Mutating a minibinder against an NADPH-quinone reductase

The target is NADPH-quinone reductase (modulator of drug activity B) from Candidatus Kentron sp. FW, and the starting design is a helical minibinder of 88 residues. All structures here are computed, and every change in binding is a prediction rather than a measurement.

Target sequence: MEIIVVLAHPNNKSFNHAIAGRVVSTLKENGHSVIFHDLYEEQFDPIMTTPELEREYELPPGIRPYCEEIKRADGMIFVHPNWFGQFPAILKGWVDRVFIPGVVHSVPEKDSIVTEGLLRQMTAIAIVTSHVPMEQELKEFGNPLETIWKNCIFGFCAVRDASFVFLTSVFESTSDQRVGWLAEIEELVRSKFPRAHSRI

Starting design: SIEELLEEGRREVKEEARRLIREGYDPSDPEDLAEMKDRLREVYIRFFKEHGLLRLIPFPQLQDELDTLDDKFEKIVEEVAEEEEGGR

Backbone model:
């Protein structure tokens, strides 16, 4: 299978980078092809331009490759922190500029408001970290990122198999807990993207 | 202010780093550095608990602080190591 992995964290020593590294290595060990995007390292430009709003606008050269990757990919995995109940701005901009009509959902016909999702064969995982405890995330914020990923993005695009992983209390976590979380993520990735021809 | 409290917490972390180096921990040894960072994190967690900072973690300033802790701890360890060699 071909899997896109998108990482959005500015610090290469972060737990988000450790998660992304384990995801990539697990996919490769299972014999999958990985397209890895570290958005901060790539200095992805998150600002959608006015011409991009036009129906007949040709995709910028810097955006077109991402769109082409999505059209052929079997899976997508996102790794990012919870910043103020949201994505990092660079990841939100990536979604804005890449998750466009004709790529992730159909272009509605002139007299219709109906569109359909185009990612019906895709398996997707969003992996989010937070320094905030789960009780506080639920009680004070309502866990909006789960709704955004599962309903507003994956659900709207008709992603067949969507998972949301929320790792909370990262600040107070022990080294053993973080090792355990990496092992759980590895198991999830192996489960969602099994080896294509298991022998032995 | 929150900034003043964070600086106070970092000073407590720095004192622990000094204590660990004087006890013989070697920051150039990856296993020792990893243990030192765990100990420094425990000090910072205790400081947050003592000053009621845990409930304020959602604030952007604290998020930025916590996202860069490993870098901060390594810089503190480097600073202390230089101070202990430089004639102190």

The binder's Y44, I45, F48, L54, L66 and L69 gather around the target's F171. On binder helix 2, D38 hydrogen bonds to target S175 and R41 to the backbone of target F171. Binder I57, P58 and P60 lie along a patch formed by target F84, H131, V132 and F141. On helix 4, D67 meets the target's H9, N11 and H131, while D71 forms a salt bridge with its K13. Each step mutates the template, meaning the best design so far, and is compared with it.

1. P58R, in the loop before helix 4, is expected to give a stronger binder. Proline rests against target V132 and F141; arginine keeps both and also reaches F84. Its long, flexible side chain probably spans this largely hydrophobic patch better than the compact ring. Elsewhere, binder D38 and R41 gain hydrogen bonds to the target backbone and T68 touches target K13, though I57 leaves target V132. This variant becomes the template.

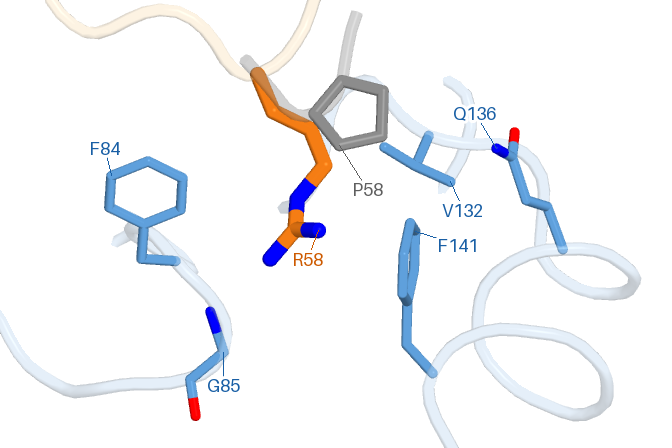
P58R beside target F84, V132 and F141, with the old side chain in gray, the new one in orange and target residues in blue. Each close-up shows one of several predicted models, with close polar atoms joined by dashes; a bond that most other predictions lack is treated as absent in the text.

2. With D71E on helix 4, the design is expected to be a weaker binder. In the template D71 simply lies against target K13, and glutamate, with the same charge and an extra methylene, does likewise. Binder T68 loses K13 while I57 regains target V132, an exchange that does not clearly explain the result. D71 stays.

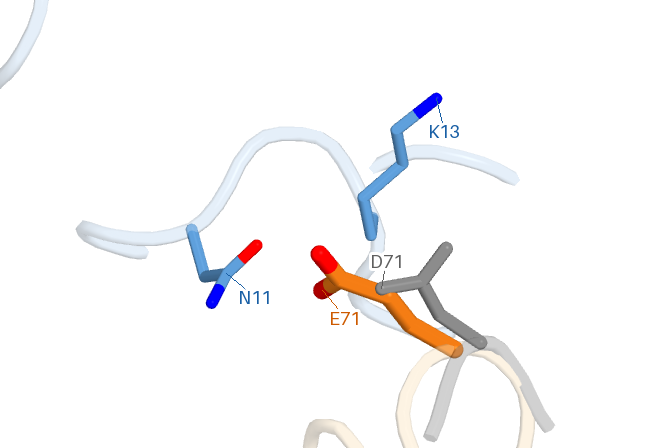
D71E with target N11 and K13.

3. D67W, also on helix 4, is expected to make a much weaker binder. The aspartate hydrogen bonds to target H9 and H131, and its backbone bonds to that of target F15. With tryptophan, the binder cannot be placed reliably, so the new contacts are unknown. A bulky indole probably neither fits this polar site nor replaces the carboxylate's bonds. The template is unchanged.

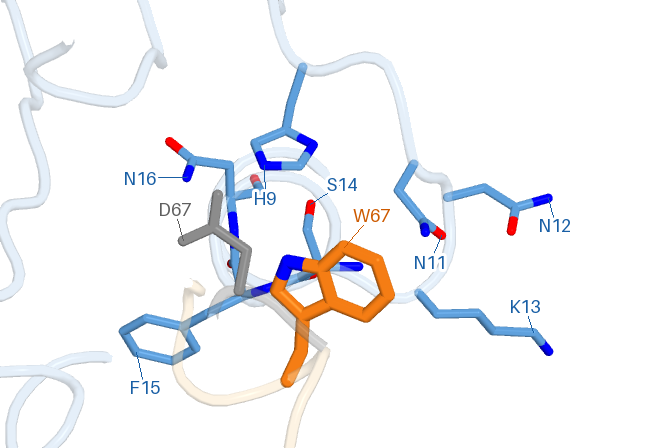
D67W laid onto the template's pose, near target H9, N11, S14 and F15.

4. Next comes D38P on helix 2, and a much weaker binder is expected. D38 hydrogen bonds to both the side chain and the backbone of target S175, whereas the proline variant has no trustworthy bound position. Proline has no carboxylate and lacks the amide hydrogen that helps hold a helix together, so lost bonds and distortion could both contribute. D38 is retained.

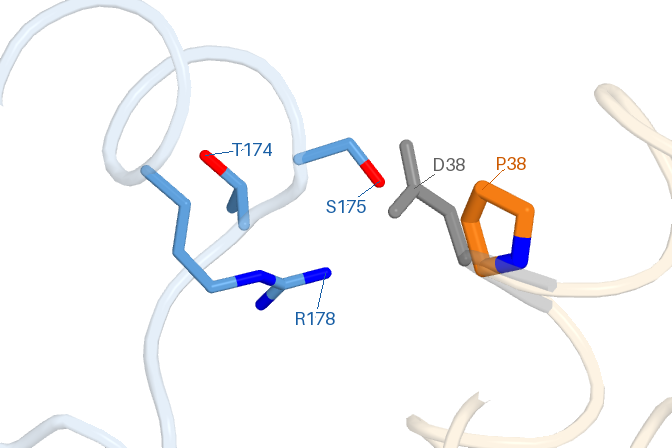
D38P with target T174, S175 and R178.

5. Together, I45V on helix 2 and D71Y on helix 4 are expected to yield a stronger binder. The smaller valine touches target F171 and E172 just as isoleucine does, and tyrosine takes over the contact with target K13. An aromatic ring can lie favorably along a lysine, but the unchanged partners leave the gain unexplained, and neither mutation is tested alone. Both enter the template.

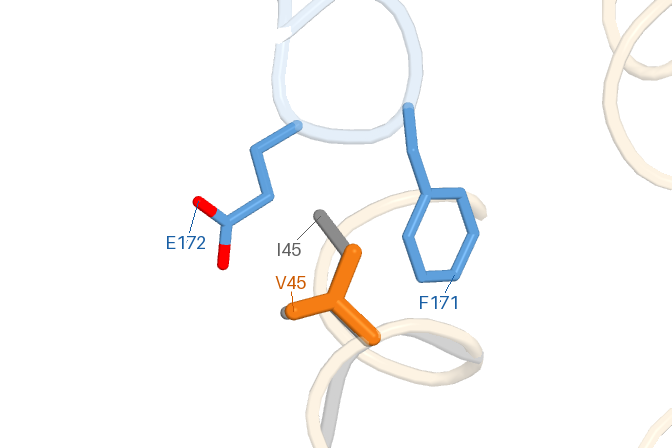
I45V beside target F171 and E172.

6. The variant with L69P on helix 4 is expected to be a far weaker binder. Leucine presses against target F171, which proline only grazes. Binder R58 also loses target V132, and D67 loses its backbone bond to target F15. These wider losses suggest that proline disturbs the helix as well as thinning the hydrophobic cover on F171. Leucine remains.

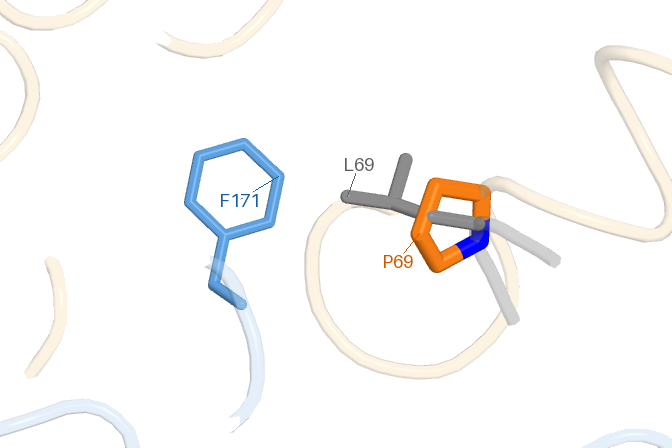
L69P beside target F171.

7. For D67Q with T68Y, neighbors on helix 4, the expectation is a much weaker binder. In the template, D67 bonds to the two target histidines and T68 nestles against target N11, K13 and S14. The double mutant finds no dependable placement. Both new side chains are larger and may crowd this loop, and glutamine also removes a charge, but their effects cannot be separated. Neither is kept.

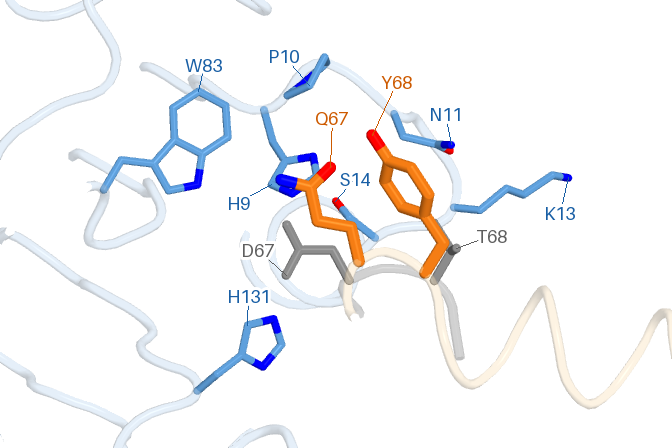
D67Q and T68Y with target H9, N11, K13, S14 and H131.

8. Combining R58G in the loop with L66F on helix 4 is expected to produce a weaker binder. Glycine gives up arginine's contacts with target F84, V132 and F141, while phenylalanine still meets target H131 and F171 as leucine does. The uncovered patch is the more visible cause, although a poorer fit at 66 cannot be excluded. The template stands.

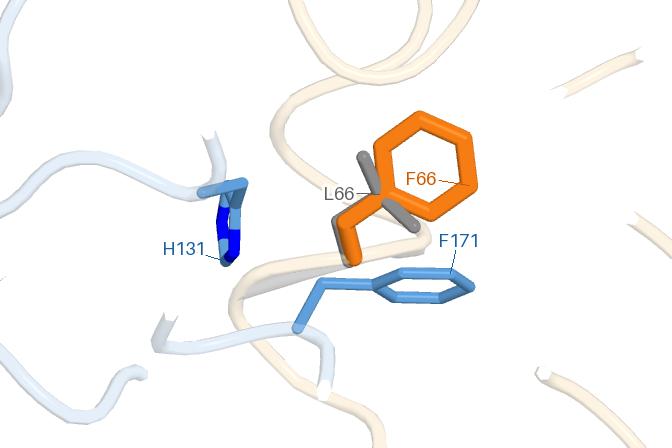
L66F with target H131 and F171.

9. D67T is expected to leave the design a weaker binder. Threonine touches target H9 and S14, but the hydrogen bonds to H9, H131 and the F15 backbone disappear. Binder R58 trades target F84 for salt bridges with target E137 and E140, and I57 picks up target V132, yet these gains apparently do not compensate. Along with the tryptophan and glutamine variants, this suggests that the site needs aspartate's hydrogen bonding as well as its small size. D67 is kept.

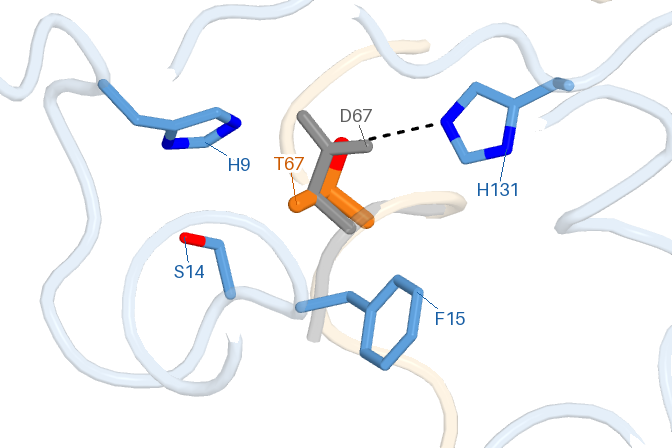
D67T among target H9, S14, F15 and H131.

10. A weaker binder is expected from R58Y. Tyrosine lies against target W83 and F84, abandoning V132 and F141, while binder Q63 gains a hydrogen bond to W83. An aromatic residue looks like a natural partner for this patch, but the rigid ring seems to cover only one side of what arginine spans. Arginine stays.

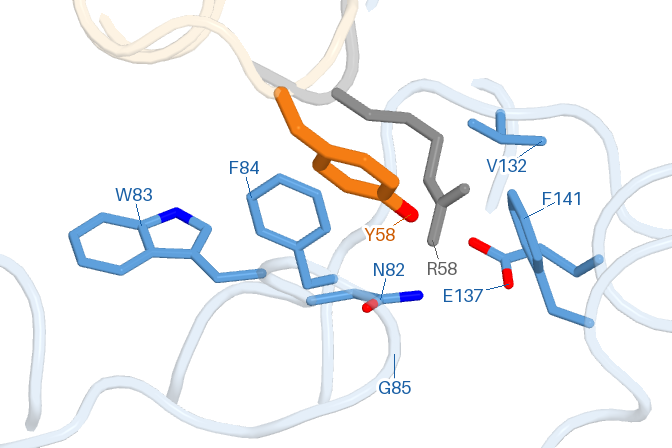
R58Y near target W83, F84, V132 and F141.

11. D38T and R58M, made together, are expected to give a weaker binder. Threonine keeps a hydrogen bond to target S175 but loses the one to its backbone, along with the contact with target T174. Methionine holds target V132 and F141 without reaching F84. Binder R41 also loses its bond to the backbone of target S173, though I57 gains V132. Both mutated sites give something up, so either could be responsible, and the pair is dropped.

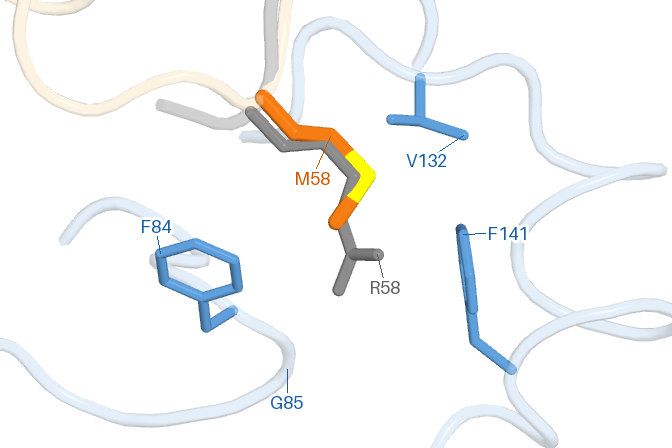
R58M near target F84, V132 and F141.

12. With R41F on helix 2 and R58F in the loop, a far weaker binder is expected. R41 donates hydrogen bonds to the backbone of target V170, F171 and S173, despite sitting near the like charge of target R178. F41 makes none of these and merely leans on R178. Because F58 keeps target F84, V132 and F141, suspicion falls on position 41, although the pair cannot prove it. Both arginines remain.

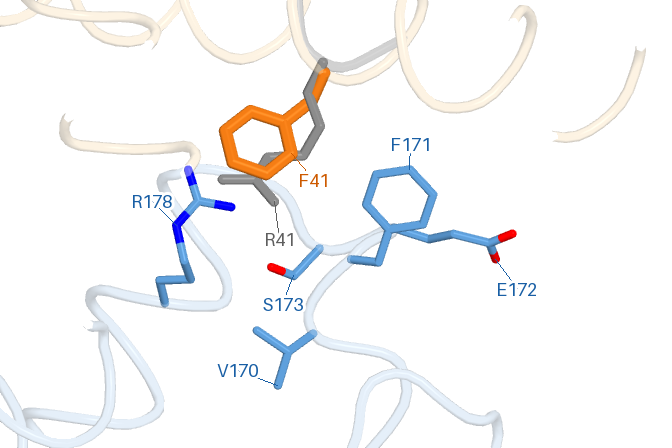
R41F with target V170, F171, S173 and R178.

13. The pair R41G and L66V is expected to make a much weaker binder. Glycine has no lasting contact with the target, while valine still touches target H131 and F171. Binder D64 loses a hydrogen bond to target N11 and D70 a salt bridge with target R178, though Q63 gains contact with H131. As with phenylalanine at 41, the backbone hydrogen bonds vanish, a plausible shared cause, but the shorter valine may contribute. The template is unchanged.

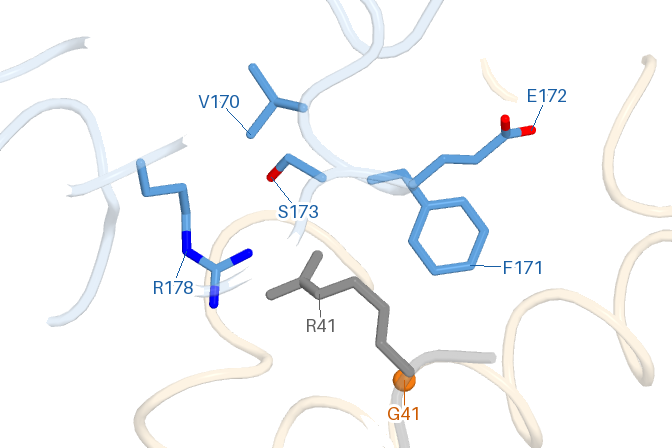
R41G with target V170, F171, S173 and R178.

14. L66H on helix 4 is expected to result in a far weaker binder. Leucine sits against target H131 and F171; with histidine, the binding geometry is too uncertain to describe. Phenylalanine and valine both preserve those contacts in earlier steps, which suggests that a polar ring suits this spot poorly. Leucine is retained.

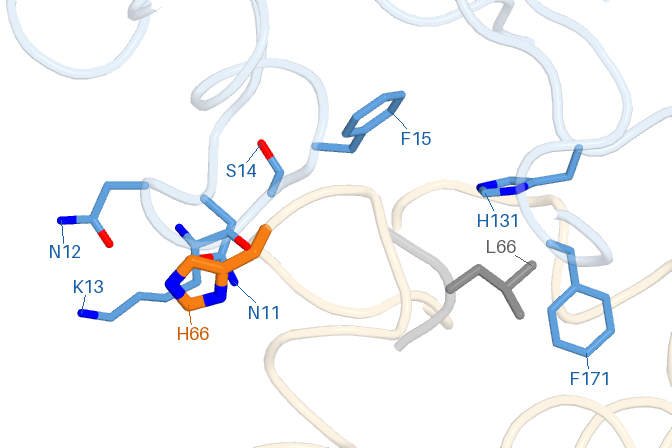
L66H laid onto the template's pose, near target F15, H131 and F171.

15. Q63S on helix 4 is expected to give a stronger binder. Glutamine rests on target W83, whereas serine gives up that contact and makes a hydrogen bond to target H131 that involves the backbone. Binder P60 now meets W83, and I57 regains target V132. The smaller side chain may let this end of the helix settle closer. The mutation is carried forward.

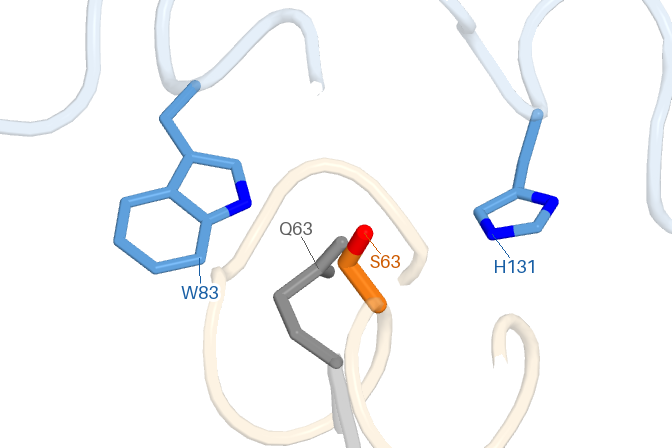
Q63S with target W83 and H131.

The best design overall carries I45V, P58R, Q63S and D71Y. It is expected to be a much stronger binder than the starting design, and its interface is predicted with confidence.

Final design: SIEELLEEGRREVKEEARRLIREGYDPSDPEDLAEMKDRLREVYVRFFKEHGLLRLIRFPQLSDELDTLDYKFEKIVEEVAEEEEGGR

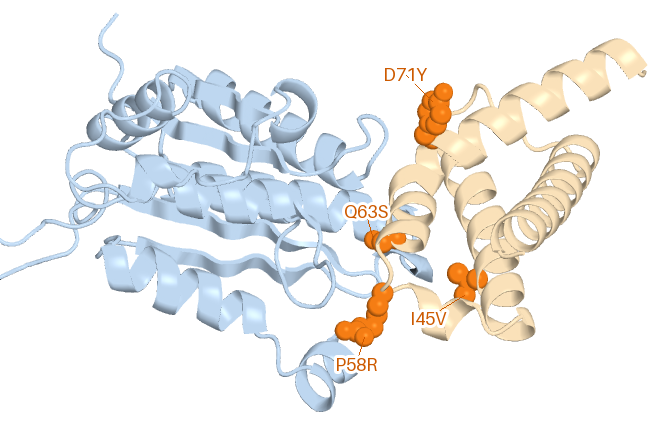
The whole final complex, with the target in pale blue, the binder in pale orange and the side chains that differ from the start as orange spheres.

The predictions favor a hydrophobic cradle for target F171, built from binder Y44, V45, F48, L54, L66 and L69 and flanked by polar anchors. Those anchors are aspartate at 38 for target S175, arginine at 41 for the backbone of target V170, F171 and S173, and aspartate at 67 for target H9 and H131. They also favor a long, flexible arginine at 58 across target F84 and F141, and a small serine at 63 near target H131. Tyrosine at 71, against target K13, and valine at 45 are supported only as a pair.

The predictions argue against proline at 38 or 69, histidine at 66, tyrosine at 58, glutamate at 71 and every tested replacement of D67. Removing R41 also looks costly, though it is only tried alongside other mutations.